A tyrosine, set among the nonpolar side chains of a helix, marked the binding site on L-2-amino-thiazoline-4-carboxylic acid hydrolase from Spirochaetota. All structures and binding effects described here were computed rather than measured.

Target sequence: MNEQNETRTLQLFYAGLMVDAAANFEHFGVAQQVREKKAREQAVAAPAQLAQLGIRSPRELFERFSGIFGCARWELAELEGGVVQAETRSCLACAIAKKRGGGKPCELYCINPFRGLAQALNPARELEVQETLWEGGRCLFRLS

Starting 74-residue minibinder: DDDDFFFFFFFFFFFGLKFLSPEQQKEILINYAENTLEDIMEFLKDKGKDEFTEAFIEKFEKAQEIVKEMKKLI

Here is the predicted structure of the unmutated complex.
């Protein structure tokens, strides 16, 4: 198996796993506990994760993270005040979760990591989620 | 122009080191899967005490074994 197939196989494996995890955390009533634990862990781990993932800017955050996990292709725009806007019309995890009848995977496995890493780059930045593919036609994030 | 080529090649080579190799990318994916499986076991293991949930937990224990074997291959 060549390296592209191995990487894509792992991306699909992880996406399926995180969708299954999110659905079961909701089913057994522990999703909030998991979100709280992972938010604390993300805050502590984020500086090392930036180095590991090769992320040094908001643009690299969206591009590198999605490239590693194969989840989305972000279209980026820089708005006034240095605000970075990111938009995508496709997400691997959301598509799998909807096909399986699962719950929304976004908070645990996308939004929390993006927020934590963005704040590690610059503590003053806030990640705002305007829209997600779970409810609408796109994911639209702003990092102000 | 030819000097620009060597200059770009030098920058791409050294600054391109910030891009992950396929092996590094696979390692990151496996580590994230391992962490997710650990969360599953931490928060759901006690929920697997009935007959319905034992098969459920066995599924994730098998996934942990697969991830462990994947780590050996990298």
């Amino acid at each position: 198996m060549n390296e592209q197939n191995e990487t894509r196989t792992l991306q699909l494996f992880y996406a399926g796993l995180m969708v299954d995890a999110a659905a079961n955390f909701e089913h057994f009533g522990v999703a909030q506990q998991v979100r709280e634990k992972k938010a604390r862990e993300q805050a502590v781990a984020a500086p090392a994760q930036l180095a590991q993932l090769g992320i040094r800017s908001p643009r690299e955050l969206f591009e590198r993270f999605s490239g590693i996990f194969g989840c989305a292709r972000w279209e980026l725009a820089e708005l006034e005040g240095g605000v970075v806007q990111a938009e995508t019309r496709s997400c691997l995890a959301c598509a799998i979760a909807k096909k399986r009848g699962g719950g929304k995977p976004c908070e645990l496995y996308c939004i929390n990591p993006f927020r934590g890493l963005a704040q590690a780059l610059n503590p003053a930045r806030e990640l705002e989620v305007q829209e997600t593919l779970w409810e609408g036609g796109r994911c639209l994030f702003r990092l102000s | 122009d030819d000097d620009d080529f060597f200059f770009f090649f030098f920058f791409f080579f050294f600054f391109g080191l910030k891009f992950l190799s396929p092996e590094q990318q696979k390692e990151i994916l496996i580590n994230y899967a391992e962490n997710t499986l650990e969360d599953i076991m931490e928060f759901l293991k006690d929920k697997g005490k009935d007959e319905f949930t034992e098969a459920f937990i066995e599924k994730f224990e098998k996934a942990q074994e697969i991830v462990k074997e994947m780590k050996k291959l990298i």

That tyrosine, target Y14, lay against the binder's second helix, which supplied most of the interface with support from the third. Each mutant was compared with the baseline, the best design up to that point, and its mutations were carried forward only where stated.

The K18Y/Q25F/F43Y mutant was predicted to bind far worse than the starting design. Binder Q25 had hydrogen-bonded to the backbone of target I68, which a phenylalanine side chain cannot do, while binder F43 had rested against target Q33, V34 and K37. No reliable complex emerged, leaving the cause unresolved.

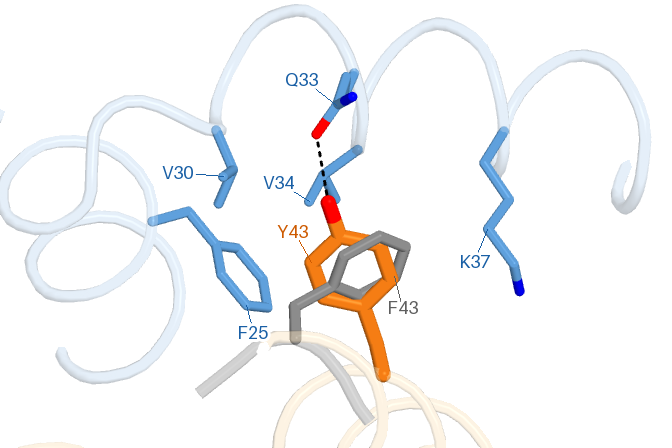
F43Y is shown near target Q33, V34 and K37, with the old side chain gray, the new one orange and target residues blue. In every panel, a dashed line is a polar contact in that particular model; the text goes by what most predictions agree on, which may be fewer bonds.

L29I outperformed the baseline in silico and was retained. In the second helix, isoleucine kept the leucine's contacts with target L10 and F69 but lost Q11, and binder Y32 gained a hydrogen bond to target Q49. Branching nearer the backbone may have adjusted how the helix sat on this nonpolar patch.

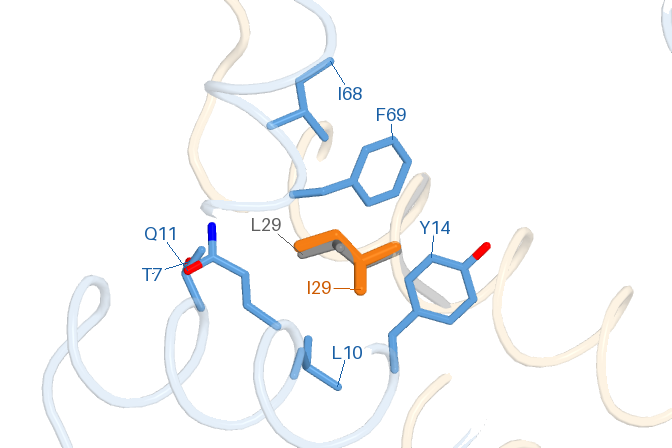
L29I is shown with target L10, Q11 and F69.

L37G was predicted to weaken binding greatly. The leucine had contacted target L17, and the mutant could not be placed with confidence. Glycine probably cost both hydrophobic contact and helix stability.

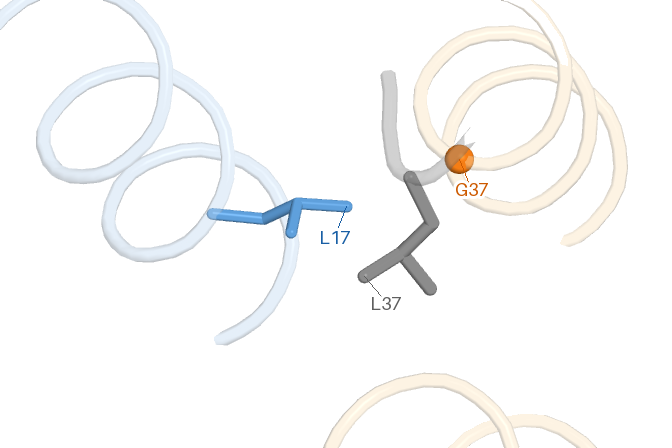
L37G is shown beside target L17.

P22E/Q25K/K47Q underperformed in silico. Binder E22 gained a hydrogen bond to target T7, and binder Q47 preserved contact with target F28. However, binder Q25 had bonded to the backbone of both target G67 and I68, whereas lysine bonded only to G67. This loss may have contributed, as may the disappearance of binder K26's salt bridge to target E3 and binder Y32's bond to target Q49.

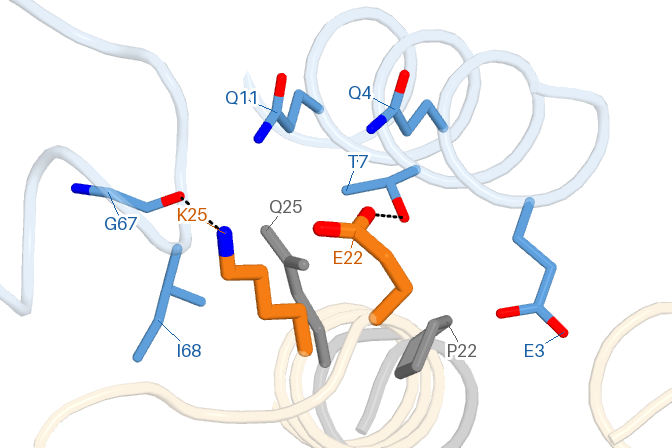
Q25K and P22E are shown with target E3, T7, G67 and I68.

For I28H/I29V/E42S, predicted binding was much worse, with no dependable model of the complex. Binder I28 had nestled against target Q52, L53 and I68, binder I29 against target L10 and F69, and binder E42 had paired with target K37. Poorer hydrophobic packing and the missing charge were both plausible causes.

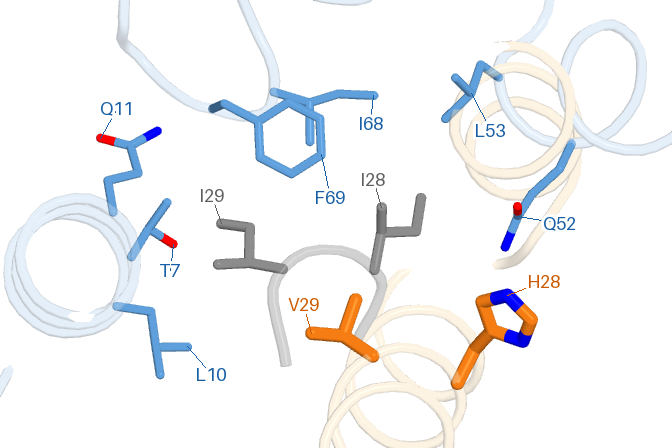
I29V and I28H are shown with target L10, L53, I68 and F69.

K26R left predicted binding essentially unchanged and was not kept. Lysine had formed salt bridges with target E3 and E6; arginine retained the E6 bridge and still lay against target T7 and L10. Either cation appeared adequate.

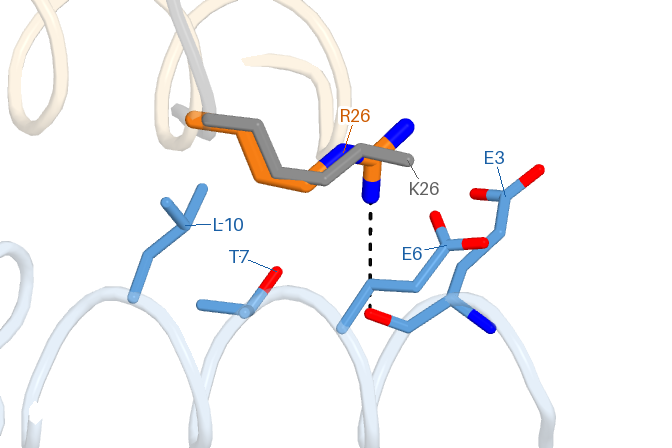
K26R is shown with target E3, E6, T7 and L10.

P22E alone performed about as well as the baseline in silico and was set aside. Like proline, glutamate touched target E3 from the start of the second helix. Its added hydrogen bond to target T7 may have been offset by repulsion from that acidic neighbor.

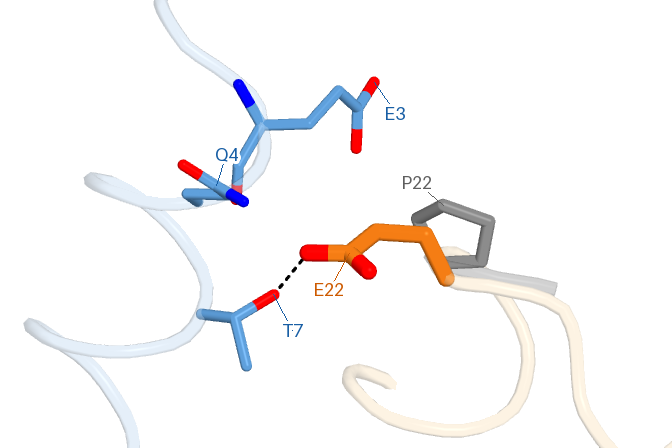
P22E is shown with target E3, Q4 and T7.

F12D/I40V/L44I underperformed severely in silico, yielding no trustworthy placement. Binder I40 had covered target A21 and F25, and binder L44 had met target N24, F25 and F28, so shorter or differently branched side chains may have fitted this aromatic patch poorly. Binder F12 had made no persistent target contact, although a charge there could have disturbed the fold.

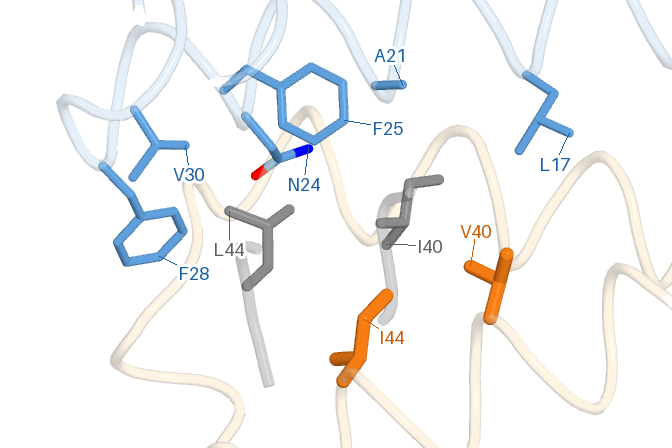
I40V and L44I are shown with target A21, N24, F25 and F28.

K18E/F43M/K47F was predicted to bind far worse, and its position on the target was uncertain. The mutations reversed a charge that grazed target R64, removed the ring lying on target V30, Q33, V34 and K37, and put a rigid side chain where lysine had met target F28. Their effects could not be separated.

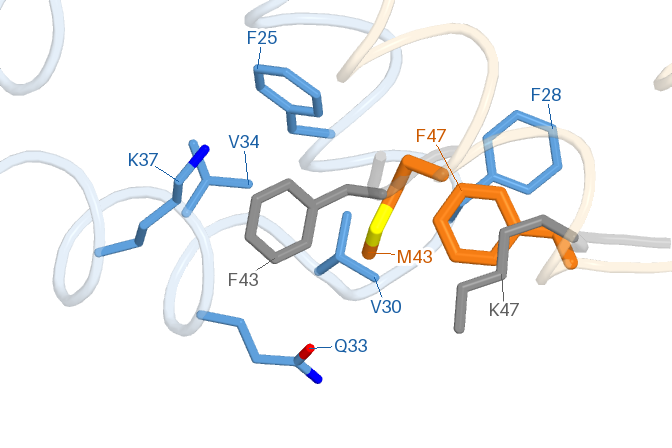
F43M and K47F are shown with target F28, V30, V34 and K37.

F6A/F15I/F60Y was predicted to strengthen binding and became the baseline. In the third helix, binder Y60 preserved the ring's contact with target L17 and added hydrogen bonds to target D20 and N24. Tyrosine seemed suited to this boundary between nonpolar and polar surface. The two first-helix positions had no lasting target contact before or after, but indirect contributions remained possible.

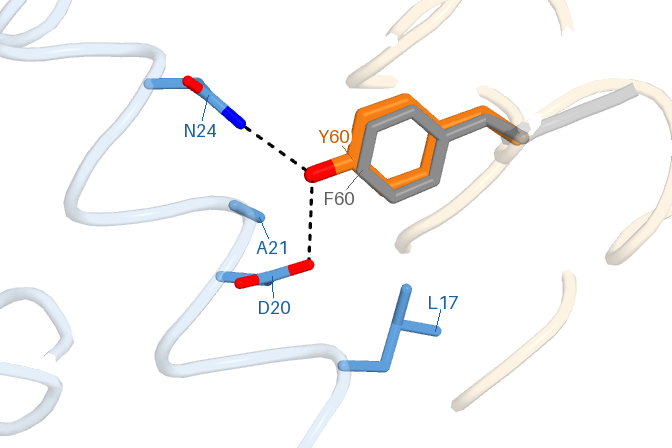
F60Y is shown with target L17, D20 and N24.

With Q25K/E27I/Y32A, predicted binding weakened sharply. Binder K25 still touched target I68 but lacked glutamine's bonds to the backbone of target G67 and I68. Binder A32 remained against target Y14 and F69 without tyrosine's bond to Q49, and binder position 27 stayed outside the interface. The combined loss of hydrogen bonds offered a likely explanation.

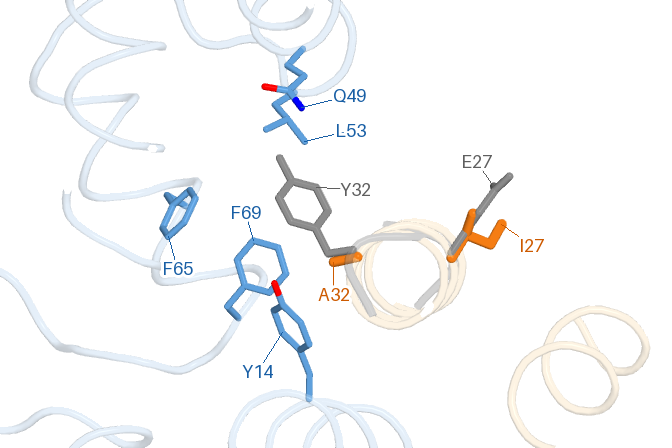
Y32A and E27I are shown with target Y14, Q49 and F69.

I28V/Y32A/F43Y greatly underperformed the baseline in silico and gave no credible bound arrangement. It trimmed side chains that had faced target L53 and I68, and Y14 and F69, respectively, and added a hydroxyl to the ring beside target V34. No single mutation could be blamed from this mutant.

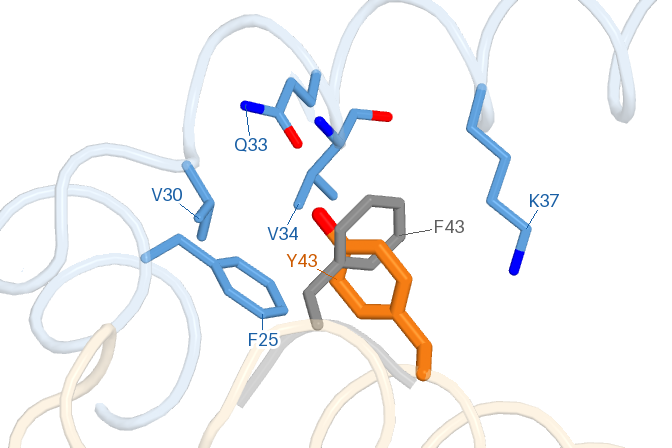
F43Y is shown with target V30, Q33, V34 and K37.

F14K/Y32A/T36V was predicted to bind better, and all three mutations were carried forward. Binder T36 had touched target L17 and Y109; valine also reached Y14 and M18, suggesting that a methyl suited this hydrophobic surface better than a hydroxyl. Binder D39 gained a hydrogen bond to target Y109 but lost its salt bridge to K37. Binder A32 again kept target Y14 and F69 while giving up Q49, and binder position 14 remained off the interface. Y32A was therefore acceptable in this combination, although no mutation was isolated.

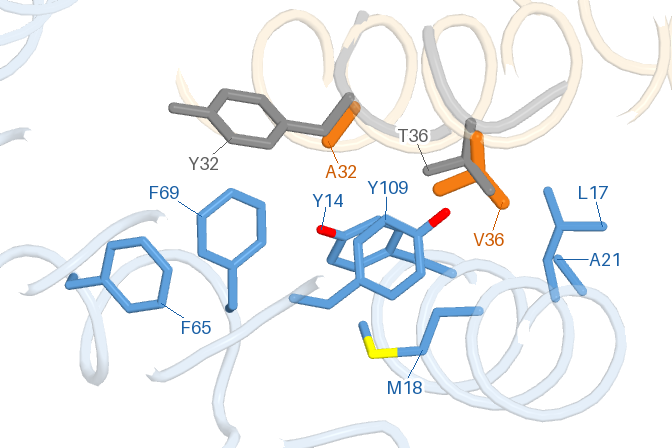
T36V and Y32A are shown with target Y14, L17, M18, F69 and Y109.

On its own, F43Y was predicted to weaken binding drastically. Phenylalanine had contacted target V30, whereas the binder shifted in the mutant, putting tyrosine against target R8, T9 and L12. The hydroxyl may have been poorly accommodated at the original nonpolar site, which could also have burdened the earlier mutants containing F43Y.

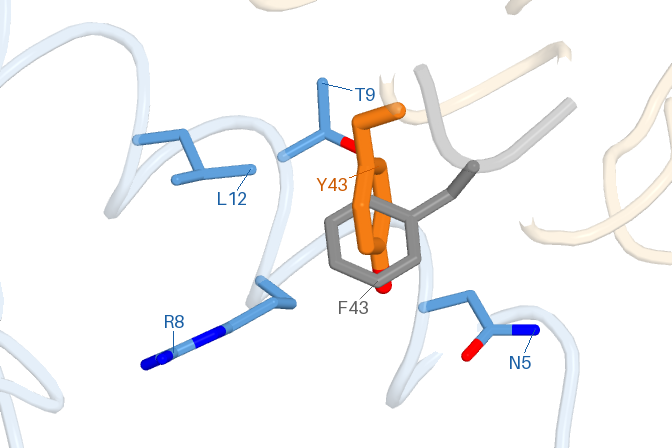
F43Y is shown with target N5, R8, T9 and L12.

L20P/P22E/K47Q was predicted to bind worse. In the loop before the second helix, binder L20 had leaned on target I68, but proline met L53 instead. Binder E22 sat near the like charge of target E3, and binder Q47 stayed on target F28. Binder Q25 lost its bonds to the target backbone, perhaps because proline reshaped the loop.

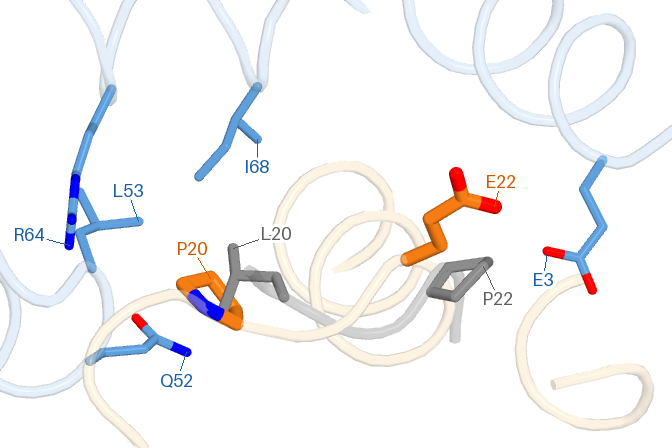
L20P and P22E are shown with target E3, L53 and I68.

In silico, F19W/I30V/A32Y underperformed the baseline. The mutated positions kept their respective target partners: R64 (marginally), L10, and Y14 with F69. The restored tyrosine did not recover its bond to target Q49, while binder K26 lost target E3 and binder Y60 lost target L17. These changes did not clearly explain the decline.

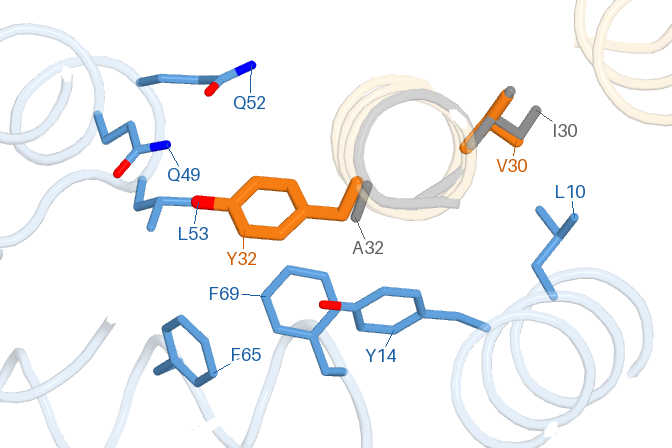
A32Y and I30V are shown with target L10, Y14 and F69.

K18M/I30V/D39F was predicted to bind much worse. Binder F39 lay against target V34, K37, K38 and E41 but could not reproduce aspartate's salt bridge to K38 or hydrogen bond to Y109. Binder M18 lacked lysine's backbone hydrogen bond with target R64, and binder E42 lost its bridge to target K37, while binder V30 stayed on target L10. The added packing apparently did not compensate for the polar losses.

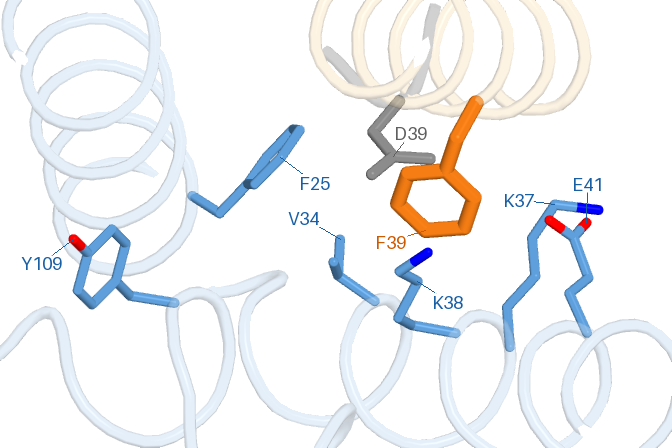
D39F is shown with target K37, K38, E41 and Y109.

The best design overall carried F6A, F14K, F15I, L29I, Y32A, T36V and F60Y. It was predicted to bind far better than the starting design, with a confidently modelled interface.

Final sequence: DDDDFAFFFFFFFKIGLKFLSPEQQKEIIINAAENVLEDIMEFLKDKGKDEFTEAFIEKYEKAQEIVKEMKKLI

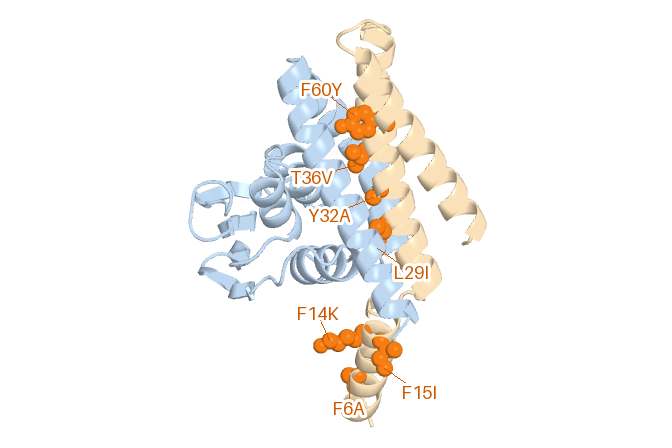
The final complex is shown with the target pale blue, the binder pale orange and side chains that differ from the start as orange spheres.

Overall, the predictions favored a hydrophobic face along the binder's second helix: I28 and I29 against target L53, I68, F69 and L10; V36 and L37 around target L17; and I40, F43 and L44 against target F25, V30 and F28. Alanine sufficed at binder position 32 alongside V36. Around this core, they favored matched polar groups: binder Q25 at the target G67/I68 backbone, a cation at binder position 26 near target E6, binder D39 beside target K38 and Y109, and binder Y60 reaching target D20 and N24. They most clearly disfavored glycine at binder position 37 and tyrosine at 43. On the less direct evidence of combined mutations, they also disfavored replacing binder Q25 or D39, shortening the core isoleucines, or placing proline at loop position 20.